How does a binder cover exposed aromatic rings while also accommodating the acidic side chains beside them? This site on an archaeal cyclophilin TM1367-like domain-containing protein poses that problem to a helical minibinder of 94 residues.

Target sequence: MRTMRIRITVEGKGHATGELDDRNPESARRIYDSLPIEGRALLWMEEVYFDIPLDLDYENPSDSASPGDISYWPPGYALCIFFGSTQPYSPVNHIGRITKNLELFFSVDEGDRIIIEREE

Starting binder: MTAYERMSRERRRRLKKPLFRLAIRINNVFYRNGEADEAEELRELAKGFERSDPFEAAEEFIDEAEELDENGYEEVSRARERMAEIKEEFLEEQ

The predicted pose of the binder on its target:
Amino acid sequence: MRTMRIRITVEGKGHATGELDDRNPESARRIYDSLPIEGRALLWMEEVYFDIPLDLDYENPSDSASPGDISYWPPGYALCIFFGSTQPYSPVNHIGRITKNLELFFSVDEGDRIIIEREE
Amino acid sequence: MTAYERMSRERRRRLKKPLFRLAIRINNVFYRNGEADEAEELRELAKGFERSDPFEAAEEFIDEAEELDENGYEEVSRARERMAEIKEEFLEEQ
């Protein structure tokens, strides 16, 4: 199976690396195929989320998250990155994990430009 | 059956987005001020936004937020005005 690696850039602040997984494989594939994407950061405590141009349904949703989870949140049409102990506002489709530089997301302010792209 | 319940799935989802953003801003203020139990209660109520008529669920959420708010949070006091703006914008699209 090919690893779906992604680069998450917070413009002006740095970048992190993530890897998609198969907890929600159709959601992960749809998101990966739509890259690059960008948005403006919103915050839910220790979670960064932003709108993406995808209308995905719940697949194998979860009520819980761990630091490093990358997820899709259907009510918000949003990609989510969990970087602390904060739990999802409501259920999410987990699609991957941050593998390098999770600490970056502690520096994110609302309105920051987030860019996600495939990484080889 | 409400006008919301007769809407297409796409329209219902587009309406929910700003309502969830309103709810999260309110929840964040409770969390930031150390009122985690109140914030958790409100988060559970917000799950109702996905069940049926999200305006009914939003009114219930705001009613509870107002009841819990002993500090006069601006985010809570402005919530009904913001919900009315969302509702008005959504109705104009219909």

All structures and effects of swaps described here are inferred from computer predictions, not measured. Every swap is in the binder, and each mutant is compared with the parent, the best design so far.

## Arg43 to Gln

Arg43, on helix 2, lies against target Trp44 and Tyr89 and hydrogen-bonds to the backbone of Pro88 and Tyr89. What happens with glutamine there?

The mutant is predicted to bind more weakly. Gln43 keeps the same partners, so its contacts do not explain the loss, though binder Glu10 now approaches the like-charged target Asp55.

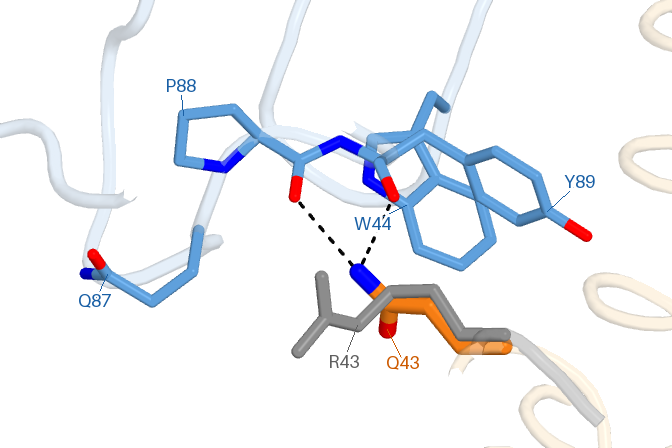
Arg43 (gray) to Gln (orange), with target Trp44, Pro88 and Tyr89 in blue. Only one of the repeated predictions is pictured each time, with dashes for its possible hydrogen bonds; only those that persist from model to model count as bonds in the text.

## Arg13 to Phe, Arg25 to Asn

On helix 1, Arg13 forms salt bridges with target Asp55 and Asp57 and also contacts Leu56, Pro74 and Tyr77. Arg25 pairs with target Glu110. How do phenylalanine and asparagine compare?

Predicted binding is far weaker, and the binder cannot be placed reliably. Lost charge pairing is a plausible cause, but neither swap is tested alone.

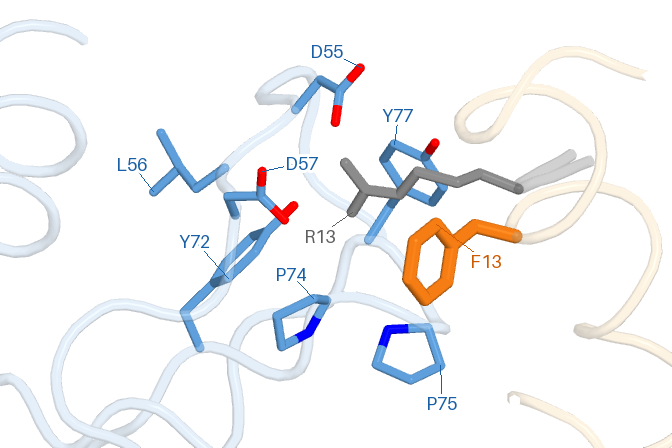
Arg13 to Phe, near target Asp55, Asp57 and Tyr77.

## Lys16 to Leu

Lys16, on helix 1, only grazes target Pro75. Does leucine make a difference?

The swap is expected to help, and this mutant becomes the parent. Leu16 makes equally little contact, so the interface offers no explanation. Leucine may instead steady the helix.

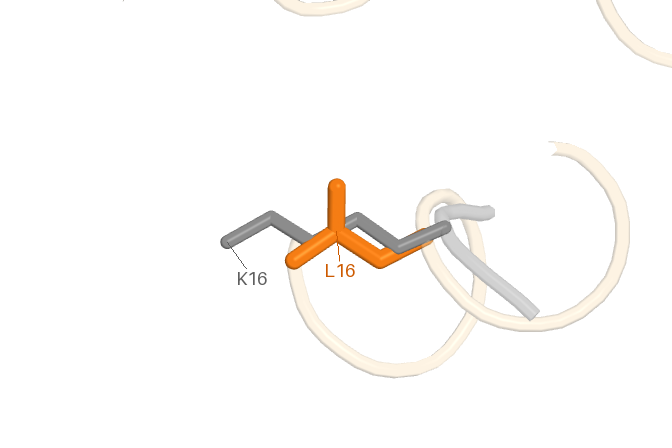
Lys16 to Leu, with no target residue close enough to draw.

## Phe20 to Tyr, Arg21 to Lys

Midway along helix 1, Phe20 nestles against target Trp73, Pro75 and Tyr89, while Arg21 pairs with target Asp51. What follows from two conservative swaps?

Predicted binding is about the same, and the parent stays. Tyr20 keeps those contacts and adds target Ser90, and Lys21 retains the salt bridge. Preserving ring and charge seems sufficient.

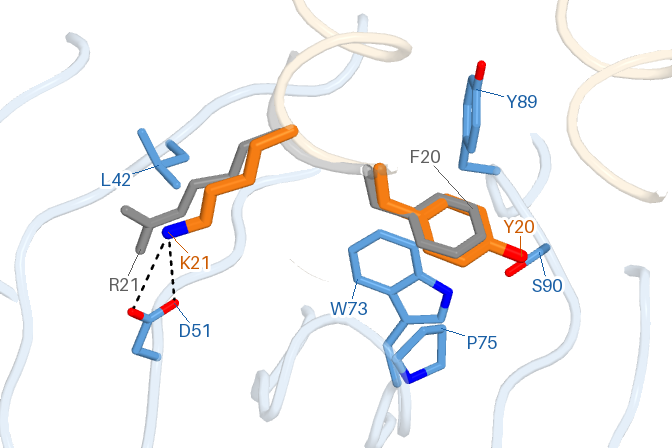
Phe20 to Tyr and Arg21 to Lys, with target Asp51, Trp73 and Tyr89.

## Lys17 to Tyr, Ala46 to Trp

Lys17, on helix 1, pairs with target Asp51 and rests on Tyr77. Ala46, on helix 2, touches target Tyr89. What do two new rings bring?

They are expected to hurt greatly, and no dependable complex emerges. Tryptophan may crowd target Tyr89 while tyrosine forfeits a charge; either could be responsible.

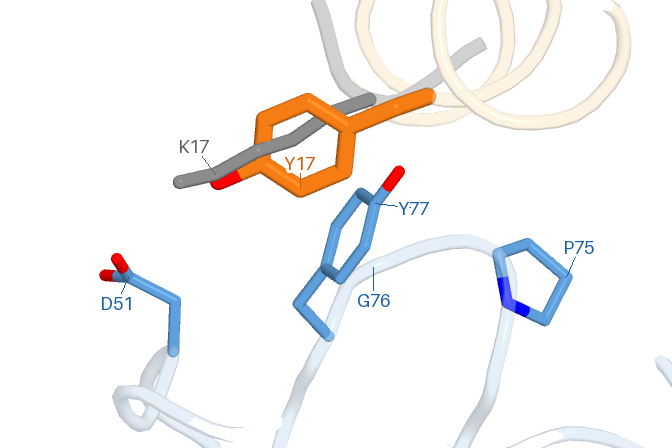
Lys17 to Tyr, beside target Asp51 and Tyr77.

## Ile24 to Glu, Arg43 to Asn

Ile24, on helix 1, sits among target Trp44, Tyr49, Trp73 and Tyr89, and Arg43 spans target Trp44, Pro88 and Tyr89. How do glutamate and asparagine fare?

The mutant is predicted to bind far more weakly. Glu24 hydrogen-bonds to target Tyr49 but leaves Trp73 and Tyr89 and lies near Glu110. Asn43 bonds to target Trp44 and the Gln87 backbone. An acid among rings and near another acid is probably costly, though both swaps may contribute.

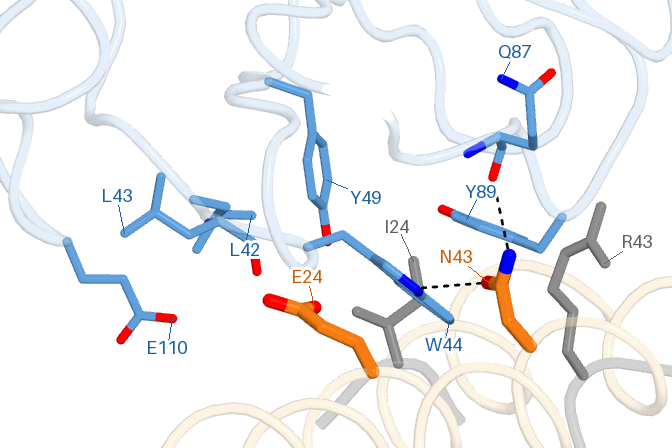
Ile24 to Glu and Arg43 to Asn, with target Trp44, Tyr49, Tyr89 and Glu110.

## Lys17 to Leu, Glu50 to Ala

Lys17 meets target Asp51 and Tyr77. Glu50, on helix 2, hydrogen-bonds to target Tyr58 and touches Pro75. What if both become nonpolar?

Weaker binding is predicted. Leu17 lies against target Gly76 and Tyr77, Ala50 has no lasting partner, and binder Arg13 loses several polar contacts. The new packing apparently cannot repay those losses.

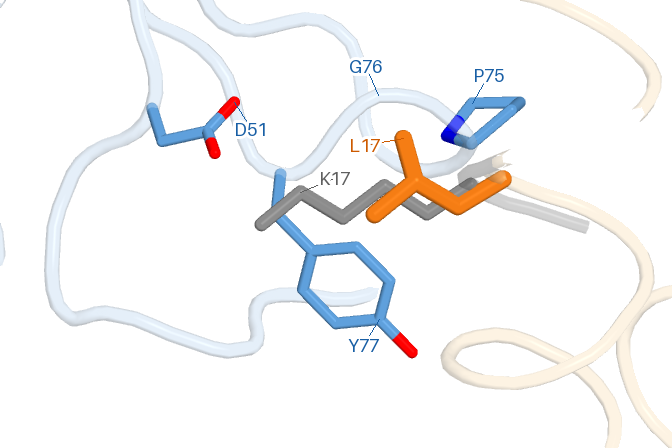
Lys17 to Leu, with target Asp51, Gly76 and Tyr77.

## Phe20 to Val, Phe61 to Lys

Phe20 covers target Trp73, Pro75 and Tyr89, whereas Phe61, on helix 3, just brushes that tyrosine. What do valine and lysine do?

Together they are expected to hurt badly. Val20 no longer reaches target Pro75, and binder Arg13 sheds polar contacts. Valine may leave a gap, and Lys61 could disturb the binder's fold.

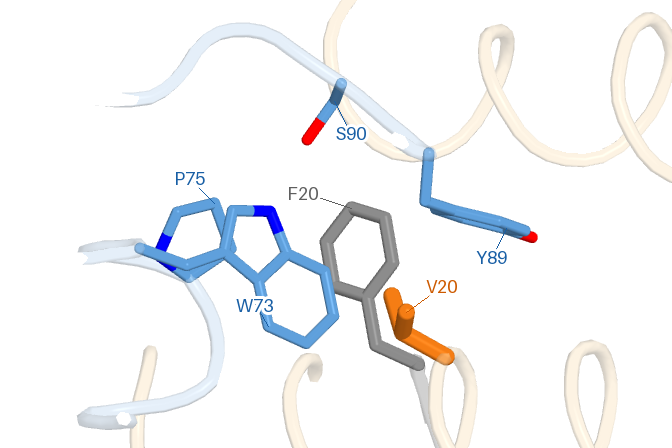
Phe20 to Val, facing target Trp73, Pro75 and Tyr89.

## Ala23 to His

Ala23, on helix 1, sets its methyl group against target Tyr89. How does histidine suit this spot?

Binding is predicted to be much weaker, with no trustworthy arrangement of the two proteins. There is probably too little room for a ring.

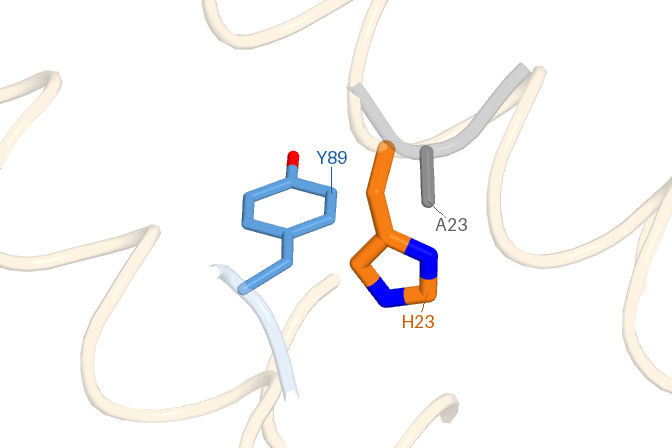
Ala23 to His, next to target Tyr89.

## Phe20 to Val

What if valine replaces Phe20 against target Trp73, Pro75 and Tyr89, while binder Phe61 stays?

This mutant, too, is predicted to bind far more weakly, and its placement is uncertain. The valine swap thus suffices for a large loss. Since tyrosine is tolerated, the position likely needs a broad ring.

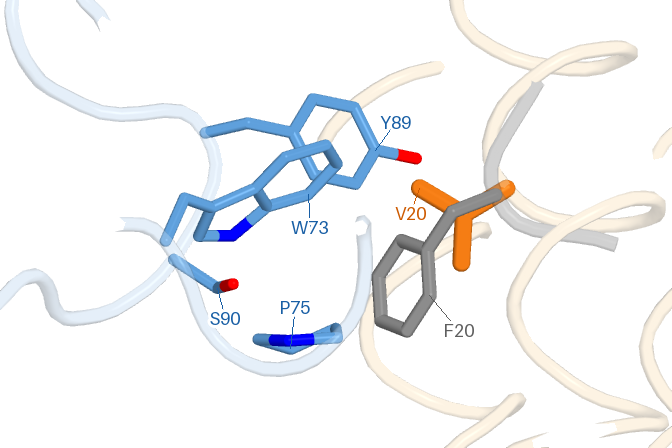
Phe20 to Val, with target Trp73, Pro75, Tyr89 and Ser90.

## Arg9 to Ile

Early in helix 1, Arg9 forms salt bridges with target Asp55 and Asp57. What is the effect of isoleucine?

The swap is expected to hurt. Ile9 makes no stable contact, presumably because it has neither the reach nor the charge for these acids.

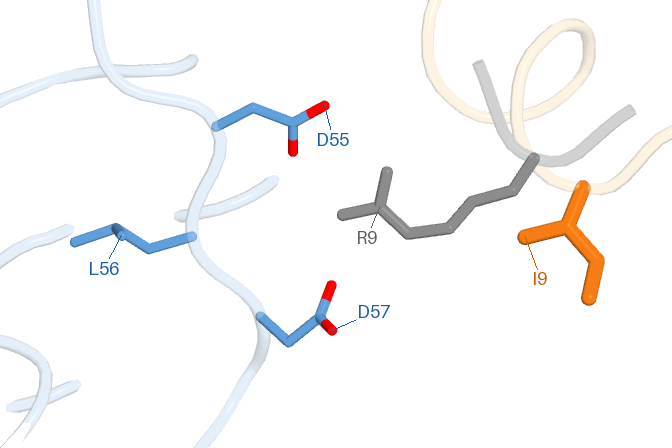
Arg9 to Ile, near target Asp55 and Asp57.

## Arg9 to His, Glu50 to Asp

Arg9 pairs with target Asp55 and Asp57, and Glu50 meets target Tyr58 and Pro75. How do shorter polar residues compare?

The prediction is for weaker binding. His9 only skims target Asp57, and Asp50 scarcely reaches target Tyr58 and Pro75. Length may matter at both positions, and histidine is usually uncharged.

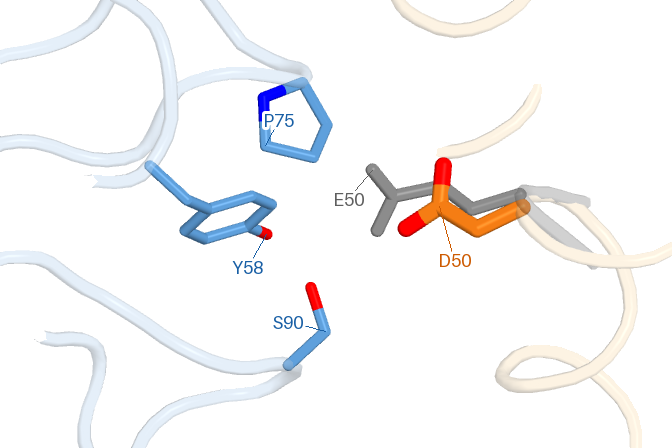
Glu50 to Asp, with target Tyr58 and Pro75.

## Arg9 to Asp, Glu50 to Met

What if Arg9, facing those target aspartates, becomes an acid, while methionine replaces Glu50 at target Tyr58 and Pro75?

The pair is expected to hurt. Asp9 finds no steady partner, and Met50 keeps only target Pro75. Lost salt bridges and the missing hydrogen bond are both likely contributors.

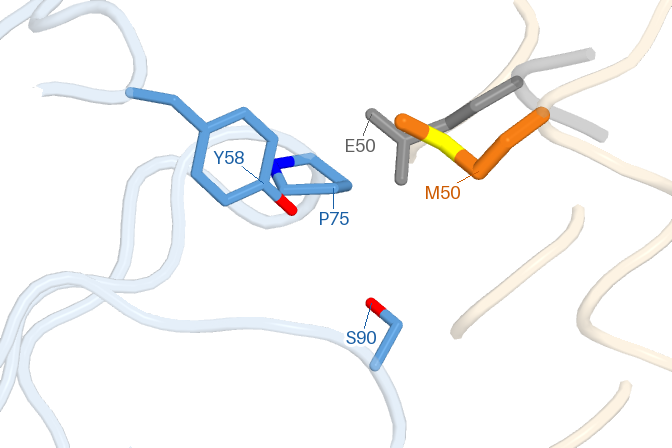
Glu50 to Met, beside target Tyr58 and Pro75.

## Asn27 to Ser, Lys87 to Ile

Asn27, on helix 1, touches target Trp44 and Tyr89 and hydrogen-bonds to the latter. Lys87, on helix 4, has no regular target partner. What comes of serine and isoleucine?

The mutant is predicted to bind more tightly and becomes the parent. Ser27 keeps the same contacts, and Ile87 stays off the interface. The backbone of binder Ala23 gains a hydrogen bond to target Tyr89, and binder Phe20 reaches target Ser90. Serine may let the helix settle closer, but its effect cannot be separated from that of Ile87.

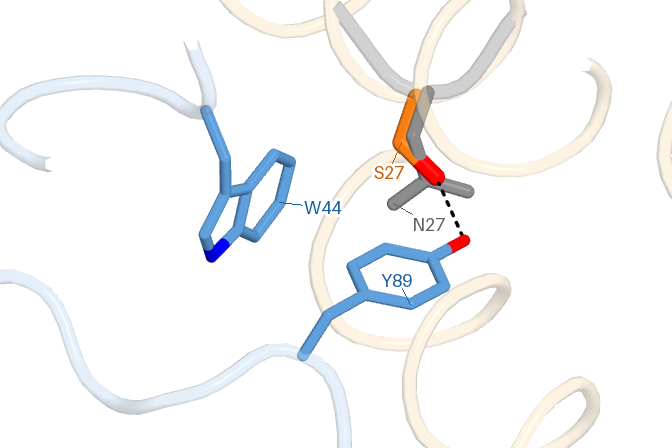
Asn27 to Ser, against target Trp44 and Tyr89.

## Arg13 to Lys, Asn28 to Gln

Arg13 pairs with target Asp55 and Asp57 and contacts Pro74 and Tyr77. Asn28, on helix 1, touches target Trp44 and bonds to the backbone of Leu43 and Met45. How do lysine and glutamine fare?

Tighter binding is predicted, and both swaps carry forward. Lys13 keeps only target Tyr77. Gln28 rests on target Leu43 and Trp44 and retains the Met45 bond, while binder Tyr4 gains target Tyr58 and Pro75. Added packing may outweigh the lost salt bridges, though neither swap is isolated.

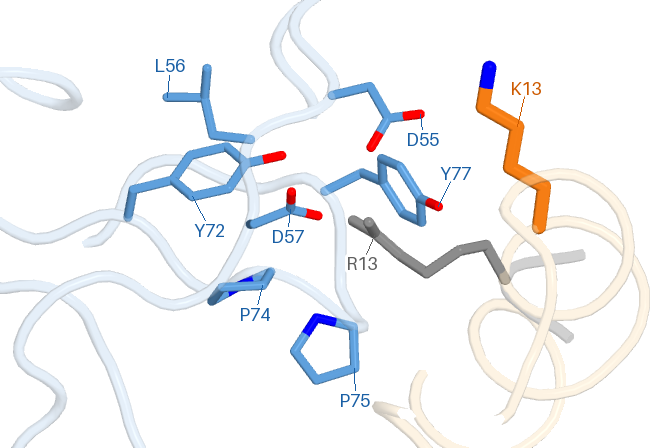
Arg13 to Lys, with target Asp55, Asp57, Pro74 and Tyr77.

## Tyr4 to Ile, Gln28 to Leu

Tyr4, in a loop, leans on target Tyr58 and Pro75, and Gln28 contacts target Leu43, Trp44 and Met45. What do aliphatic replacements do?

They are expected to hurt. Ile4 loses steady contact, and Leu28 keeps only target Trp44. The missing ring, the missing hydrogen-bonding amide or both could explain this.

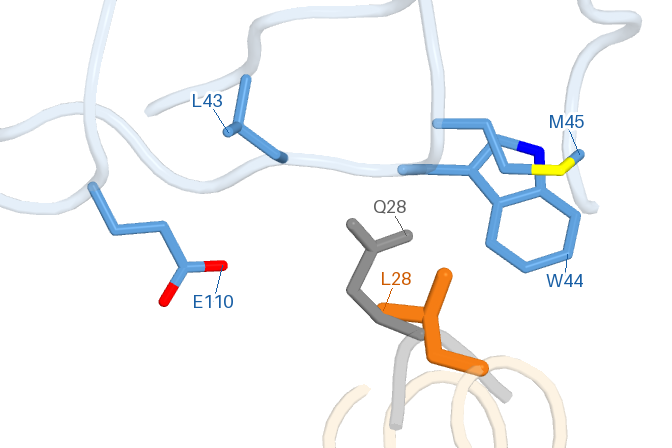
Gln28 to Leu, near target Leu43, Trp44 and Met45.

## Arg21 to Ser, Ile24 to Met

Arg21 pairs with target Asp51 and bonds to the Gly76 backbone. Ile24 sits among target Trp44, Tyr49, Trp73 and Tyr89. What happens with serine and methionine?

The mutant is predicted to bind more weakly. Met24 touches the same rings, whereas Ser21 has no lasting contact. That suggests the lost arginine matters, although methionine's flexibility may also cost something.

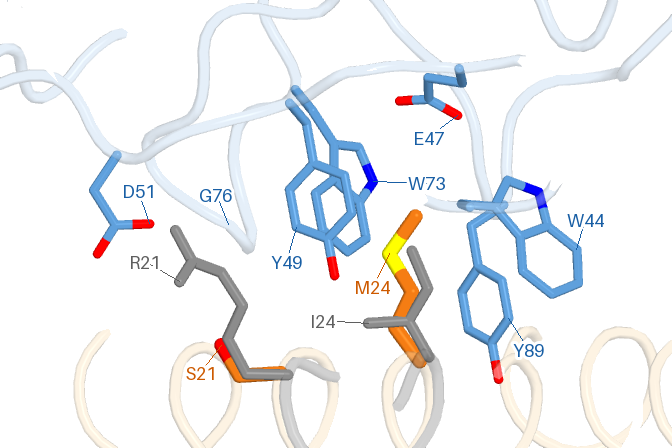
Arg21 to Ser and Ile24 to Met, with target Trp44, Asp51, Trp73 and Tyr89.

## The resulting binder

The best design carries Arg13 to Lys, Lys16 to Leu, Asn27 to Ser, Asn28 to Gln and Lys87 to Ile. It is predicted to bind far more tightly than the start, through a confidently modelled interface.

Final sequence: MTAYERMSRERRKRLLKPLFRLAIRISQVFYRNGEADEAEELRELAKGFERSDPFEAAEEFIDEAEELDENGYEEVSRARERMAEIIEEFLEEQ

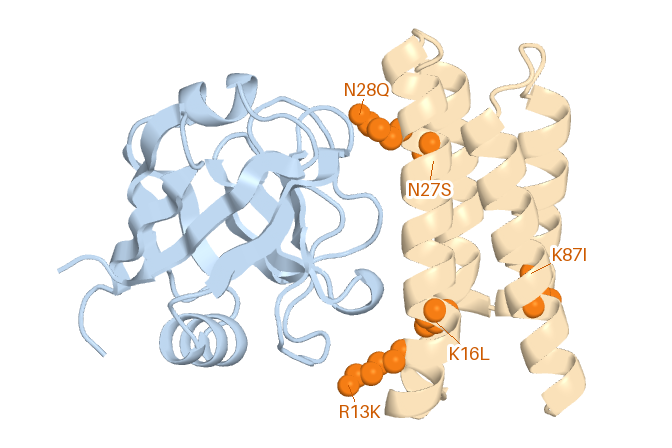
The final complex, with the target pale blue, the binder pale orange and changed side chains as orange spheres.

## What the target wants

Against target Trp44, Trp73 and Tyr89, the predictions favor an aromatic ring at binder position 20, a hydrophobic residue at 24 and arginine at 43. Small residues suit position 23 and, judging from paired swaps, 27 and 46.

Around this core, they favor arginine at 9 for target Asp55 and Asp57. Paired swaps also suggest a positive charge at 21 for target Asp51, an amide at 28 for the target Met45 backbone, and glutamate at 50 for target Tyr58.

The predictions argue against shrinking binder Phe20, crowding target Tyr89, placing an acid among the rings, or removing the positive charges that face the target's aspartates.